Nanobody recognition of a LysR substrate-binding domain-containing protein

The target, a LysR substrate-binding domain-containing protein from Bacillales: MKWEEKLSRWLGTQIEVHIEDQAGLDPIAPPKKMKLEKIRISEDQDFMQMYMSEHQFLAIPLRGEEHTSLISSEHGTILRSADIAAQLVYKVHFGF

The starting nanobody, numbered sequentially along its chain: QVQLVESGGGLAQAGGSLRLSCAASGRTLSRYAIAWFRQPPGKEREFVAAGIFILNETYYADSVKGRFTISRDNAKNTVYLQMNSLKPEDTAVYYCAANRLILSDSSEYYDYWGQGTQVTVSS

Computed backbone of the complex, before any changes:
């Protein structure tokens, strides 16, 4: 199943983005809220672009299932994406 | 922690050009969105241009589209704003800002900011 299809039910909803620096070099940034309007996979297929408007988007790295997963629980749904080269983890919270 | 330093501001005549630089230290800019904002005298800060260069994505305010170009020299860890066909309305303090891969015209998404560089365009 394509990522666009997996996440389509969240279009039009507010999401919350947490970005964690695994190297510990940056201060922890506050979570960022945005309305999810559209999802597009980048031309090289390395990123998911989560649009909050026609020209504004968050870029989430895509790797195999080992590094990108969708986790659902009674507390909501989280898309977790690890960017090993950059030592970052993105967590996108849905349905909270 | 990334630190940003702007340079290249100054006085220009209408129709002239300037190139602003935003040099980064502490981290490479490869996993950042970089934006330029400006604050005209007596006005609120406004968006100018942004890019995520690893995606080859850029976005410009309508007021500067076609005149300004955002670019990167990855070897120097520096982002540029080339400003051509300058107008007196471009007079402002220009700020470089960065965040982790959110391309946006809203300043609220940018976590790291430079000190600003003054650009003055005379008629």
């Amino acid at each position: 199943m394509k990522w666009e299809e997996k996440l389509s039910r969240w279009l039009g909803t507010q999401i919350e983005v947490h970005i964690e620096d695994q190297a510990g070099l940056d201060p922890i940034a506050p979570p960022k809220k945005m309305k999810l309007e559209k999802i597009r996979i980048s031309e090289d297929q390395d990123f998911m672009q989560m649009y909050m408007s026609e020209h504004q988007f968050l870029a989430i790295p895509l790797r195999g299932e080992e590094h990108t997963s969708l986790i659902s629980s009674e507390h909501g749904t989280i898309l977790r994406s690890a960017d090993i080269a950059a030592q970052l983890v993105y967590k996108v919270h849905f349905g909270f | 922690q990334v630190q940003l330093v702007e340079s290249g501001g100054g006085l220009a005549q209408a129709g002239g050009s300037l190139r602003l630089s935003c040099a980064a230290s502490g981290r490479t800019l490869s996993r950042y969105a970089i934006a330029w904002f400006r604050q005209p005298p007596g006005k609120e800060r406004e968006f100018v241009a942004a890019g995520i260069f690893i995606l080859n994505e850029t976005y410009y305010a309508d007021s500067v589209k076609g005149r300004f170009t955002i670019s990167r020299d990855n070897a120097k860890n520096t982002v540029y704003l080339q400003m051509n066909s300058l107008k007196p309305e471009d007079t402002a303090v220009y700020y470089c800002a960065a965040n982790r891969l959110i391309l946006s015209d809203s300043s609220e998404y940018y976590d790291y900011w430079g000190q600003g560089t003054q650009v003055t365009v005379s008629s």

All structures and binding effects described here are computed and would need confirming by experiment.

1. The first design carries I54R/L103P/Y109N. In the starting binder, CDR2 Ile54 rests on target Phe47. In CDR3, Leu103 meets target Phe57 through packing and a backbone hydrogen bond, while Tyr109 lies against target Lys32 and Met52 and bonds to the Lys33 backbone. With these mutations, the binder's predicted hold loosens greatly. No reliable pose emerges. Proline cannot donate a backbone hydrogen bond, but its effect cannot be separated from the loss of the other side chains.

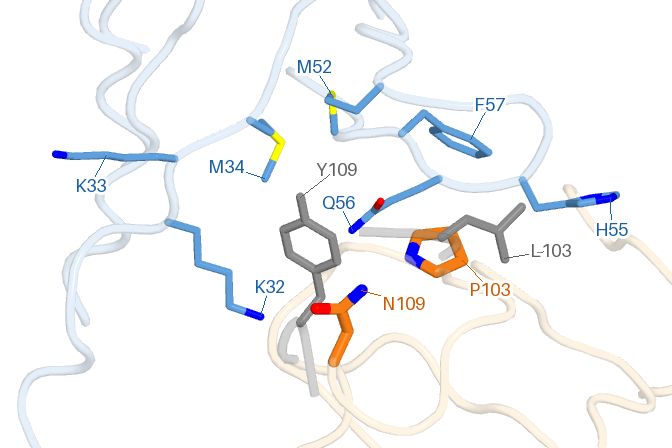
Y109N and L103P near target Lys32, Lys33, Met52 and Phe57, with old side chains in gray, new ones in orange and target residues in blue. These views use one predicted model apiece and draw its polar contacts as dashes; only those that persist from model to model count as bonds in the text.

2. S104L replaces a CDR3 serine that touches and hydrogen-bonds to target Gln56. The binder is expected to bind less tightly than the current lead, still the starting sequence. Leucine keeps the touch without the bond, and the salt bridge from binder Asp111 to target Lys32 also disappears. These polar losses probably outweigh the contacts gained elsewhere.

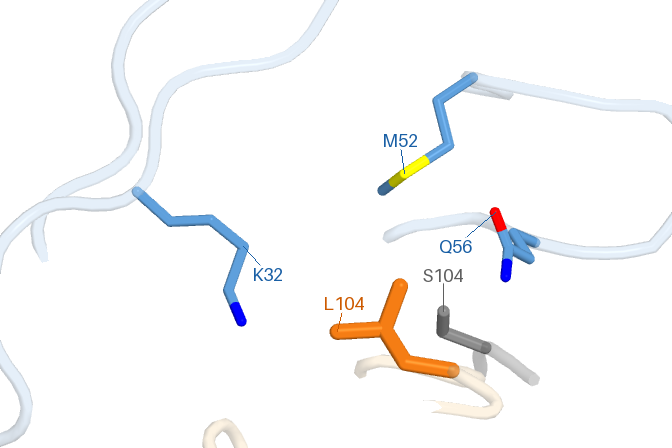
S104L with target Lys32, Met52 and Gln56.

3. Y109D alters only the CDR3 tyrosine that engages target Lys32, Lys33 and Met52. Under this mutation, computed affinity moves sharply downward. The binder cannot be placed with confidence. A negative charge near the target lysine is apparently no substitute for a ring that covers nonpolar surface and carries a hydrogen-bonding group.

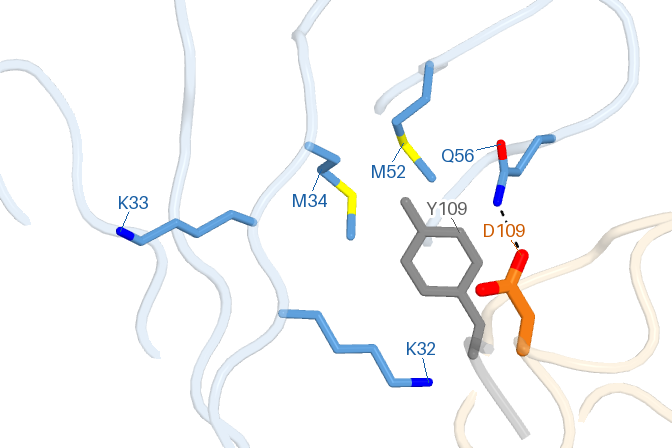
Y109D with target Lys32, Lys33 and Met52.

4. R100S/L103I changes two CDR3 residues: Arg100, which lies against target Ile19 and Leu88 and forms a salt bridge with Asp26, and Leu103, the partner of target Phe57. The resulting complex is likely far looser than with the current lead. Its geometry is uncertain. Serine may be too short to replace arginine's contacts, although the branching of isoleucine could also contribute.

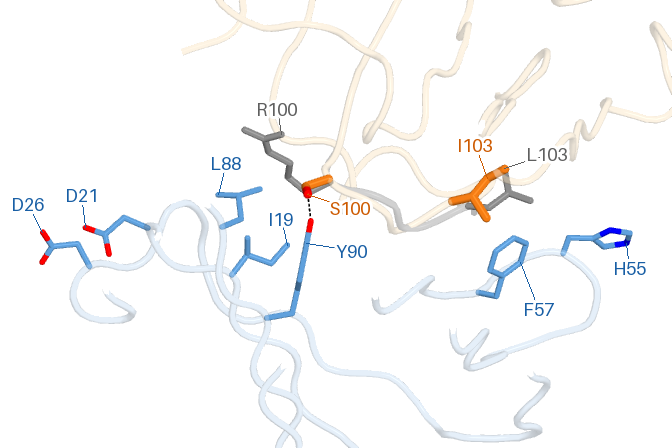
R100S/L103I with target Ile19, Asp26, Phe57 and Leu88.

5. R27K exchanges a CDR1 arginine that forms salt bridges with target Asp21 and Asp26 and leans on Leu25. With R27K, the modelled hold on the target loosens. Lysine finds no lasting contact despite having the same charge. The reach and forked guanidinium group of arginine seem necessary to span both carboxylates.

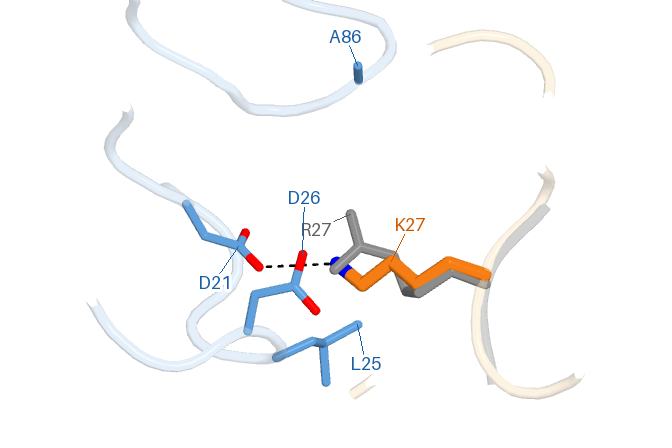
R27K with target Asp21, Leu25 and Asp26.

6. L103M replaces the CDR3 leucine that sits against target Phe57 and pairs with its backbone. The binder is expected to bind more tightly, and this design becomes the current lead. Methionine keeps both interactions and adds no partner, so the contacts do not explain the gain. Its flexible, unbranched chain may simply fit the ring better.

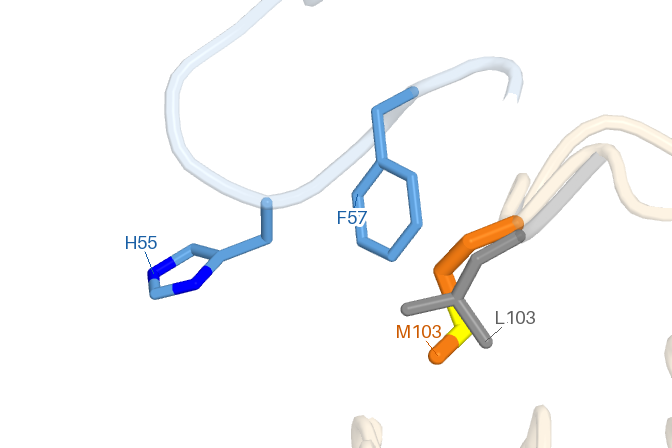
L103M with target His55 and Phe57.

7. I102L shifts the branch point of a CDR3 side chain touching target Lys32 and Leu58. Under I102L, predicted affinity falls steeply. Leucine keeps target Leu58 but leaves Lys32 for Met52 and Phe57, and binder Tyr109 loses its contacts with target Lys32, Lys33 and Met52. In this setting, leucine appears to dislodge the tyrosine.

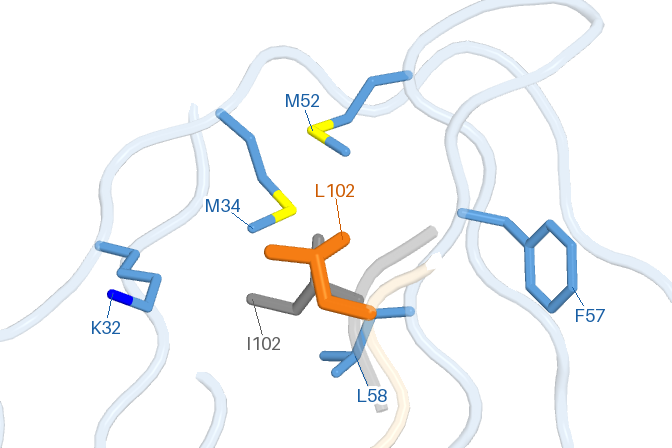
I102L with target Lys32, Met52, Phe57 and Leu58.

8. I54L/L55I/S106Y involves CDR2 Ile54, which touches target Phe47, its neighbor Leu55, which touches target Phe47 and Phe57, and CDR3 Ser106, which grazes target Gln56. This complex is likely much looser than with the current lead. Both CDR2 positions keep their partners, binder Ile55 adds target Gln49, and the new tyrosine rests on target Gln56. However, binder Tyr109 loses its bond to the target Lys33 backbone. That loss may matter, but the contacts hardly account for so large a decline.

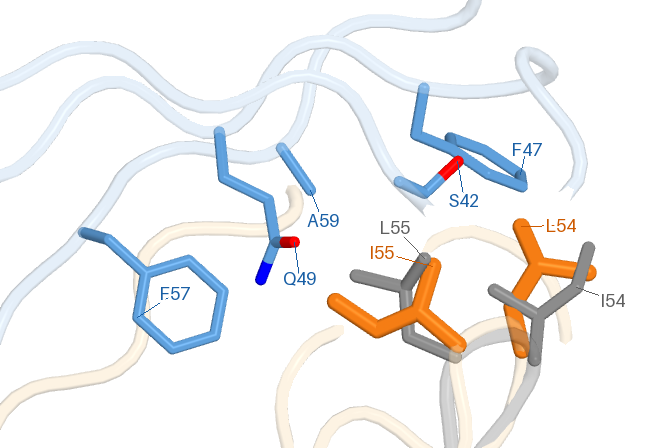
I54L and L55I with target Phe47, Gln49 and Phe57.

9. The next design carries R31T/R100Y/I102L. CDR1 Arg31 pairs with target Asp83 but lies near the like charge of target Arg63. Binder Arg100 meets target Ile19, Asp26 and Leu88, and binder Ile102 meets target Lys32 and Leu58. With these mutations, the predicted hold tightens, and all three join L103M in the current lead. Binder Thr31 only brushes target Leu88 and Tyr90, while Tyr100 keeps arginine's partners, now hydrogen-bonding to target Asp26. Binder Leu102 touches target Lys32, Met34 and Leu58, this time without costing Tyr109 its contacts. Binder Val2 and Arg27 gain bonds to target Asp26 and Ala86, respectively. Relief of charge repulsion and aromatic packing are plausible causes, but no single mutation can be credited. The effect of I102L seems to depend on its companions.

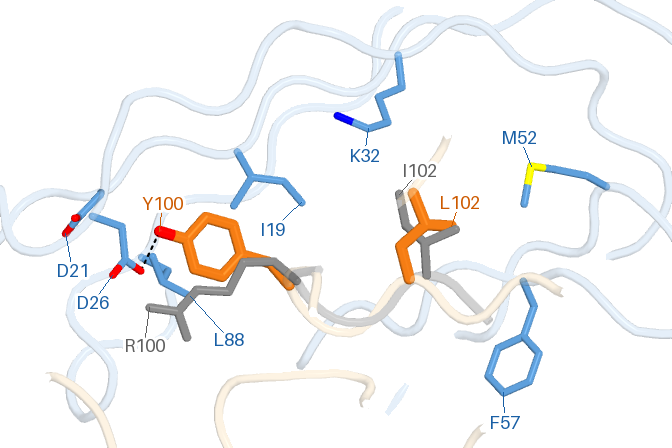
R100Y and I102L with target Ile19, Asp26, Lys32 and Leu88.

10. M103N/D111W replaces CDR3 Met103, the partner of target Phe57, and CDR3 Asp111, which touches target Ala29 and forms a salt bridge with Lys32. The binder is expected to bind far less tightly. Asparagine retains the contacts with target Phe57 and adds a bond to the His55 backbone, while tryptophan lies on target Pro30 and the salt bridge is gone. Both the lost charge pair and a more polar neighbor for the phenyl ring could be responsible.

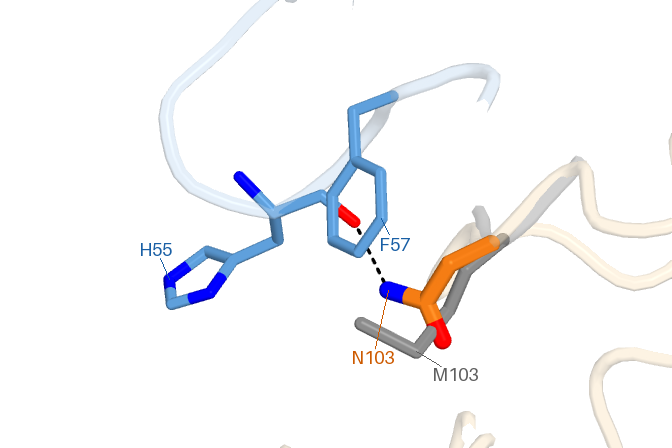
M103N with target His55 and Phe57.

11. D111I changes only the binder aspartate beside target Ala29 and Lys32. Under D111I, computed affinity moves downward. Isoleucine still touches the alanine but cannot pair with the lysine, and binder Tyr109 loses its bond to target Lys33. The carboxylate probably helps secure this end of CDR3.

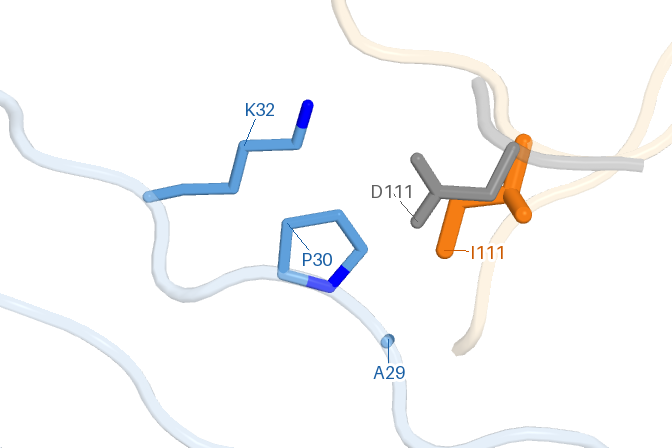
D111I with target Ala29, Pro30 and Lys32.

12. T31Y/Y100N/L102I alters binder Thr31, which skims target Leu88 and Tyr90; Tyr100, which engages target Ile19, Asp26 and Leu88; and Leu102, which touches target Lys32, Met34 and Leu58. The complex is likely far looser than with the current lead. The new tyrosine reaches target Ala85 and Ala86, but asparagine trades target Asp26 for Tyr90, and isoleucine gives up target Met34. The binder's N-terminus also loses contacts along target Leu25 to Pro27. A weaker grip on that loop may explain the combined result.

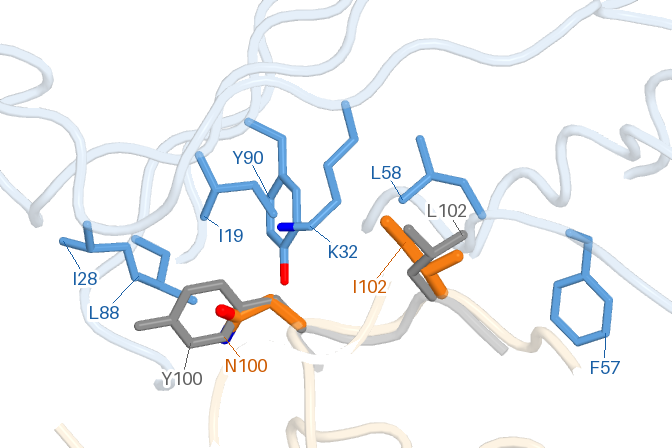
Y100N and L102I with target Ile19, Lys32, Leu58, Leu88 and Tyr90.

13. E57W/S104D/D111T affects CDR2 Glu57, which lies on target Phe57, and CDR3 Ser104 and Asp111, which bond to target Gln56 and Lys32, respectively. With these mutations, the modelled hold loosens markedly. Tryptophan and the new aspartate preserve their predecessors' contacts, whereas threonine loses the salt bridge and scarcely reaches target Ala29. Contacts from the binder's N-terminus again fall away. The missing bridge fits the other results at position 111, although any of the three mutations may contribute.

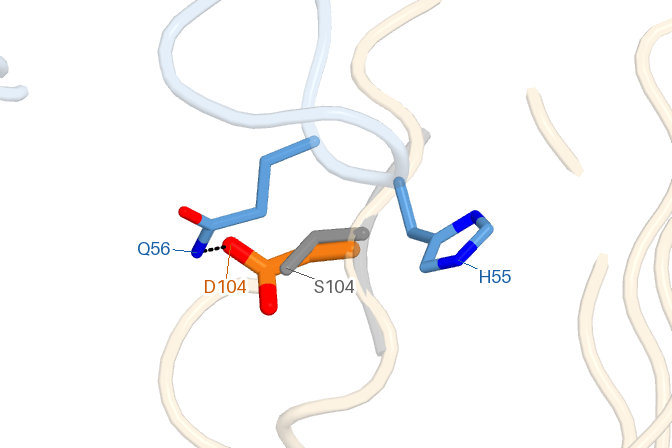
S104D with target His55 and Gln56.

14. L101H replaces a CDR3 leucine nestled among target Phe47, Ala59 and Pro61, with a backbone hydrogen bond to that alanine. The binder is expected to bind less tightly. Histidine keeps the backbone bond but none of the packing, suggesting that its polar ring is a poor match for this nonpolar patch.

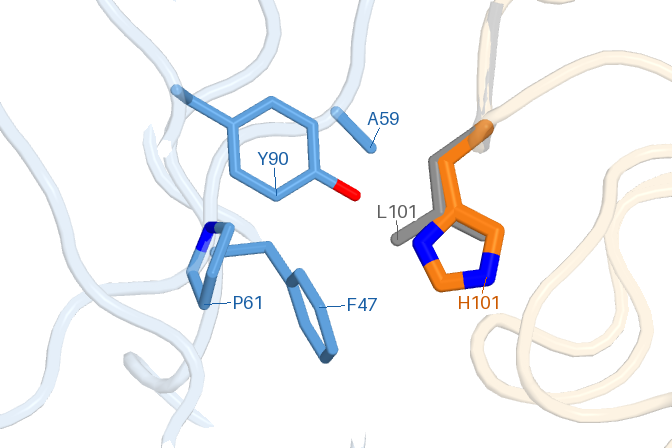
L101H with target Phe47, Ala59 and Pro61.

15. R27K/Y59E/Y109M changes one residue in each CDR. Binder Arg27 now bridges target Asp21 and Asp26 and also contacts Leu25, Ala86 and Leu88. Binder Tyr59 rests on target His55, and Tyr109 engages target Lys32, Lys33 and Met52. Under these mutations, predicted affinity drops a long way. No dependable pose is available to interpret, but the result agrees with the earlier single mutations at binder positions 27 and 109. The share of Y59E is unknown.

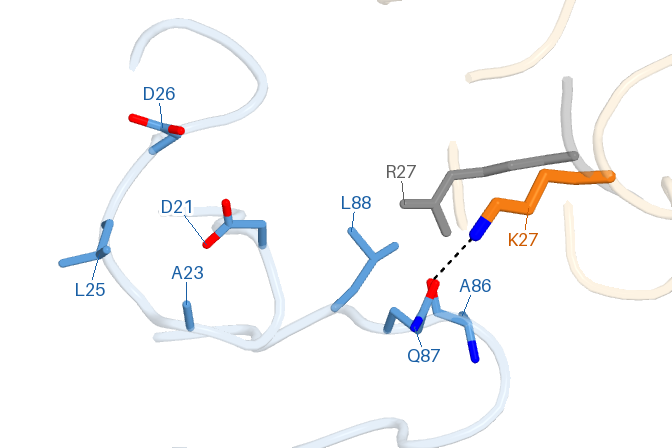
R27K with target Asp21, Leu25, Asp26, Ala86 and Leu88.

16. I34M/N99G replaces CDR1 Ile34, which has no persistent target contact, and CDR3 Asn99, which just grazes target Lys32. The complex is likely tighter than with the current lead, and both mutations are kept. Neither new residue holds a contact with the target. Instead, binder Tyr100 gains target Ala29, Leu102 gains target Met52, and Asp105 adds a backbone hydrogen bond to target Gln56, while Leu101 loses target Phe47. The benefit is probably indirect, with one or both mutations letting CDR3 settle differently.

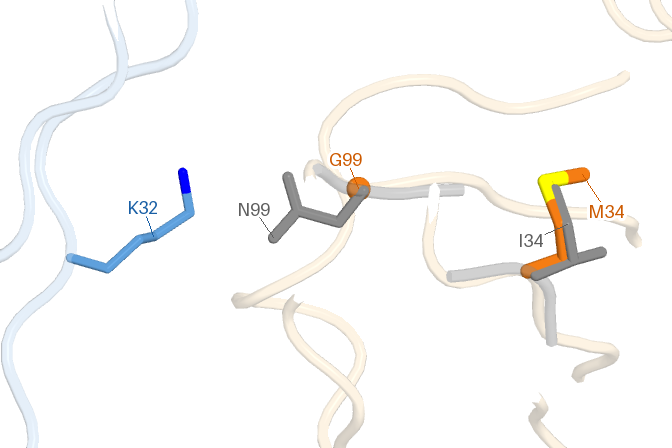
I34M/N99G with target Lys32.

The best design overall carries R31T/I34M/N99G/R100Y/I102L/L103M and is predicted to bind far better than the starting nanobody, with a confidently modelled interface. Its sequence is: QVQLVESGGGLAQAGGSLRLSCAASGRTLSTYAMAWFRQPPGKEREFVAAGIFILNETYYADSVKGRFTISRDNAKNTVYLQMNSLKPEDTAVYYCAAGYLLMSDSSEYYDYWGQGTQVTVSS

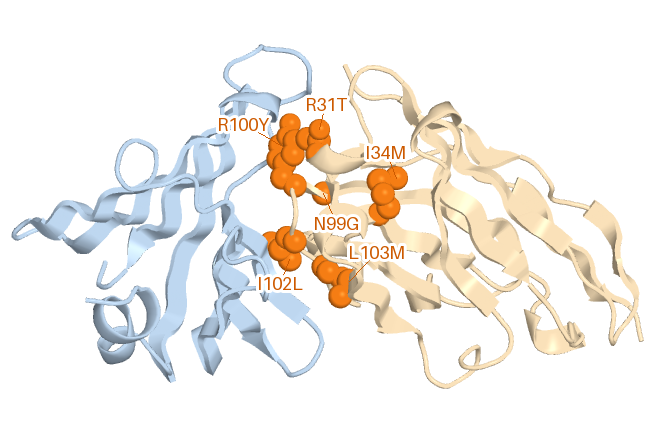
The whole final complex, with the target in pale blue, the binder in pale orange and the side chains that differ from the start as orange spheres.

The predictions favor a binder whose CDR3 runs along the target strand from Phe57 to Ala59, making backbone hydrogen bonds from positions 101 and 103. Nonpolar side chains suit this stretch: leucine at 101, methionine at 103, and leucine at 102 when accompanied by Thr31 and Tyr100. Nonpolar CDR2 residues cover target Phe47 and Phe57, and binder Met34 and Gly99 are favored as a pair despite making no steady contact.

Around this core, the predictions favor specific polar partners. The acidic region at target Asp21 and Asp26 is best served by binder Arg27, supported by Tyr100 and the N-terminus. Target Lys32 suits the ring of binder Tyr109 and the charge of Asp111, while target Gln56 suits a hydrogen-bonding residue such as binder Ser104. The binder changes to avoid are lysine at 27, histidine at 101, leucine at 104, I102L on its own, and loss of the tyrosine at 109 or the carboxylate at 111. Small polar residues at 100 and proline, isoleucine or asparagine at 103 also look unfavorable, though they appear only alongside other mutations.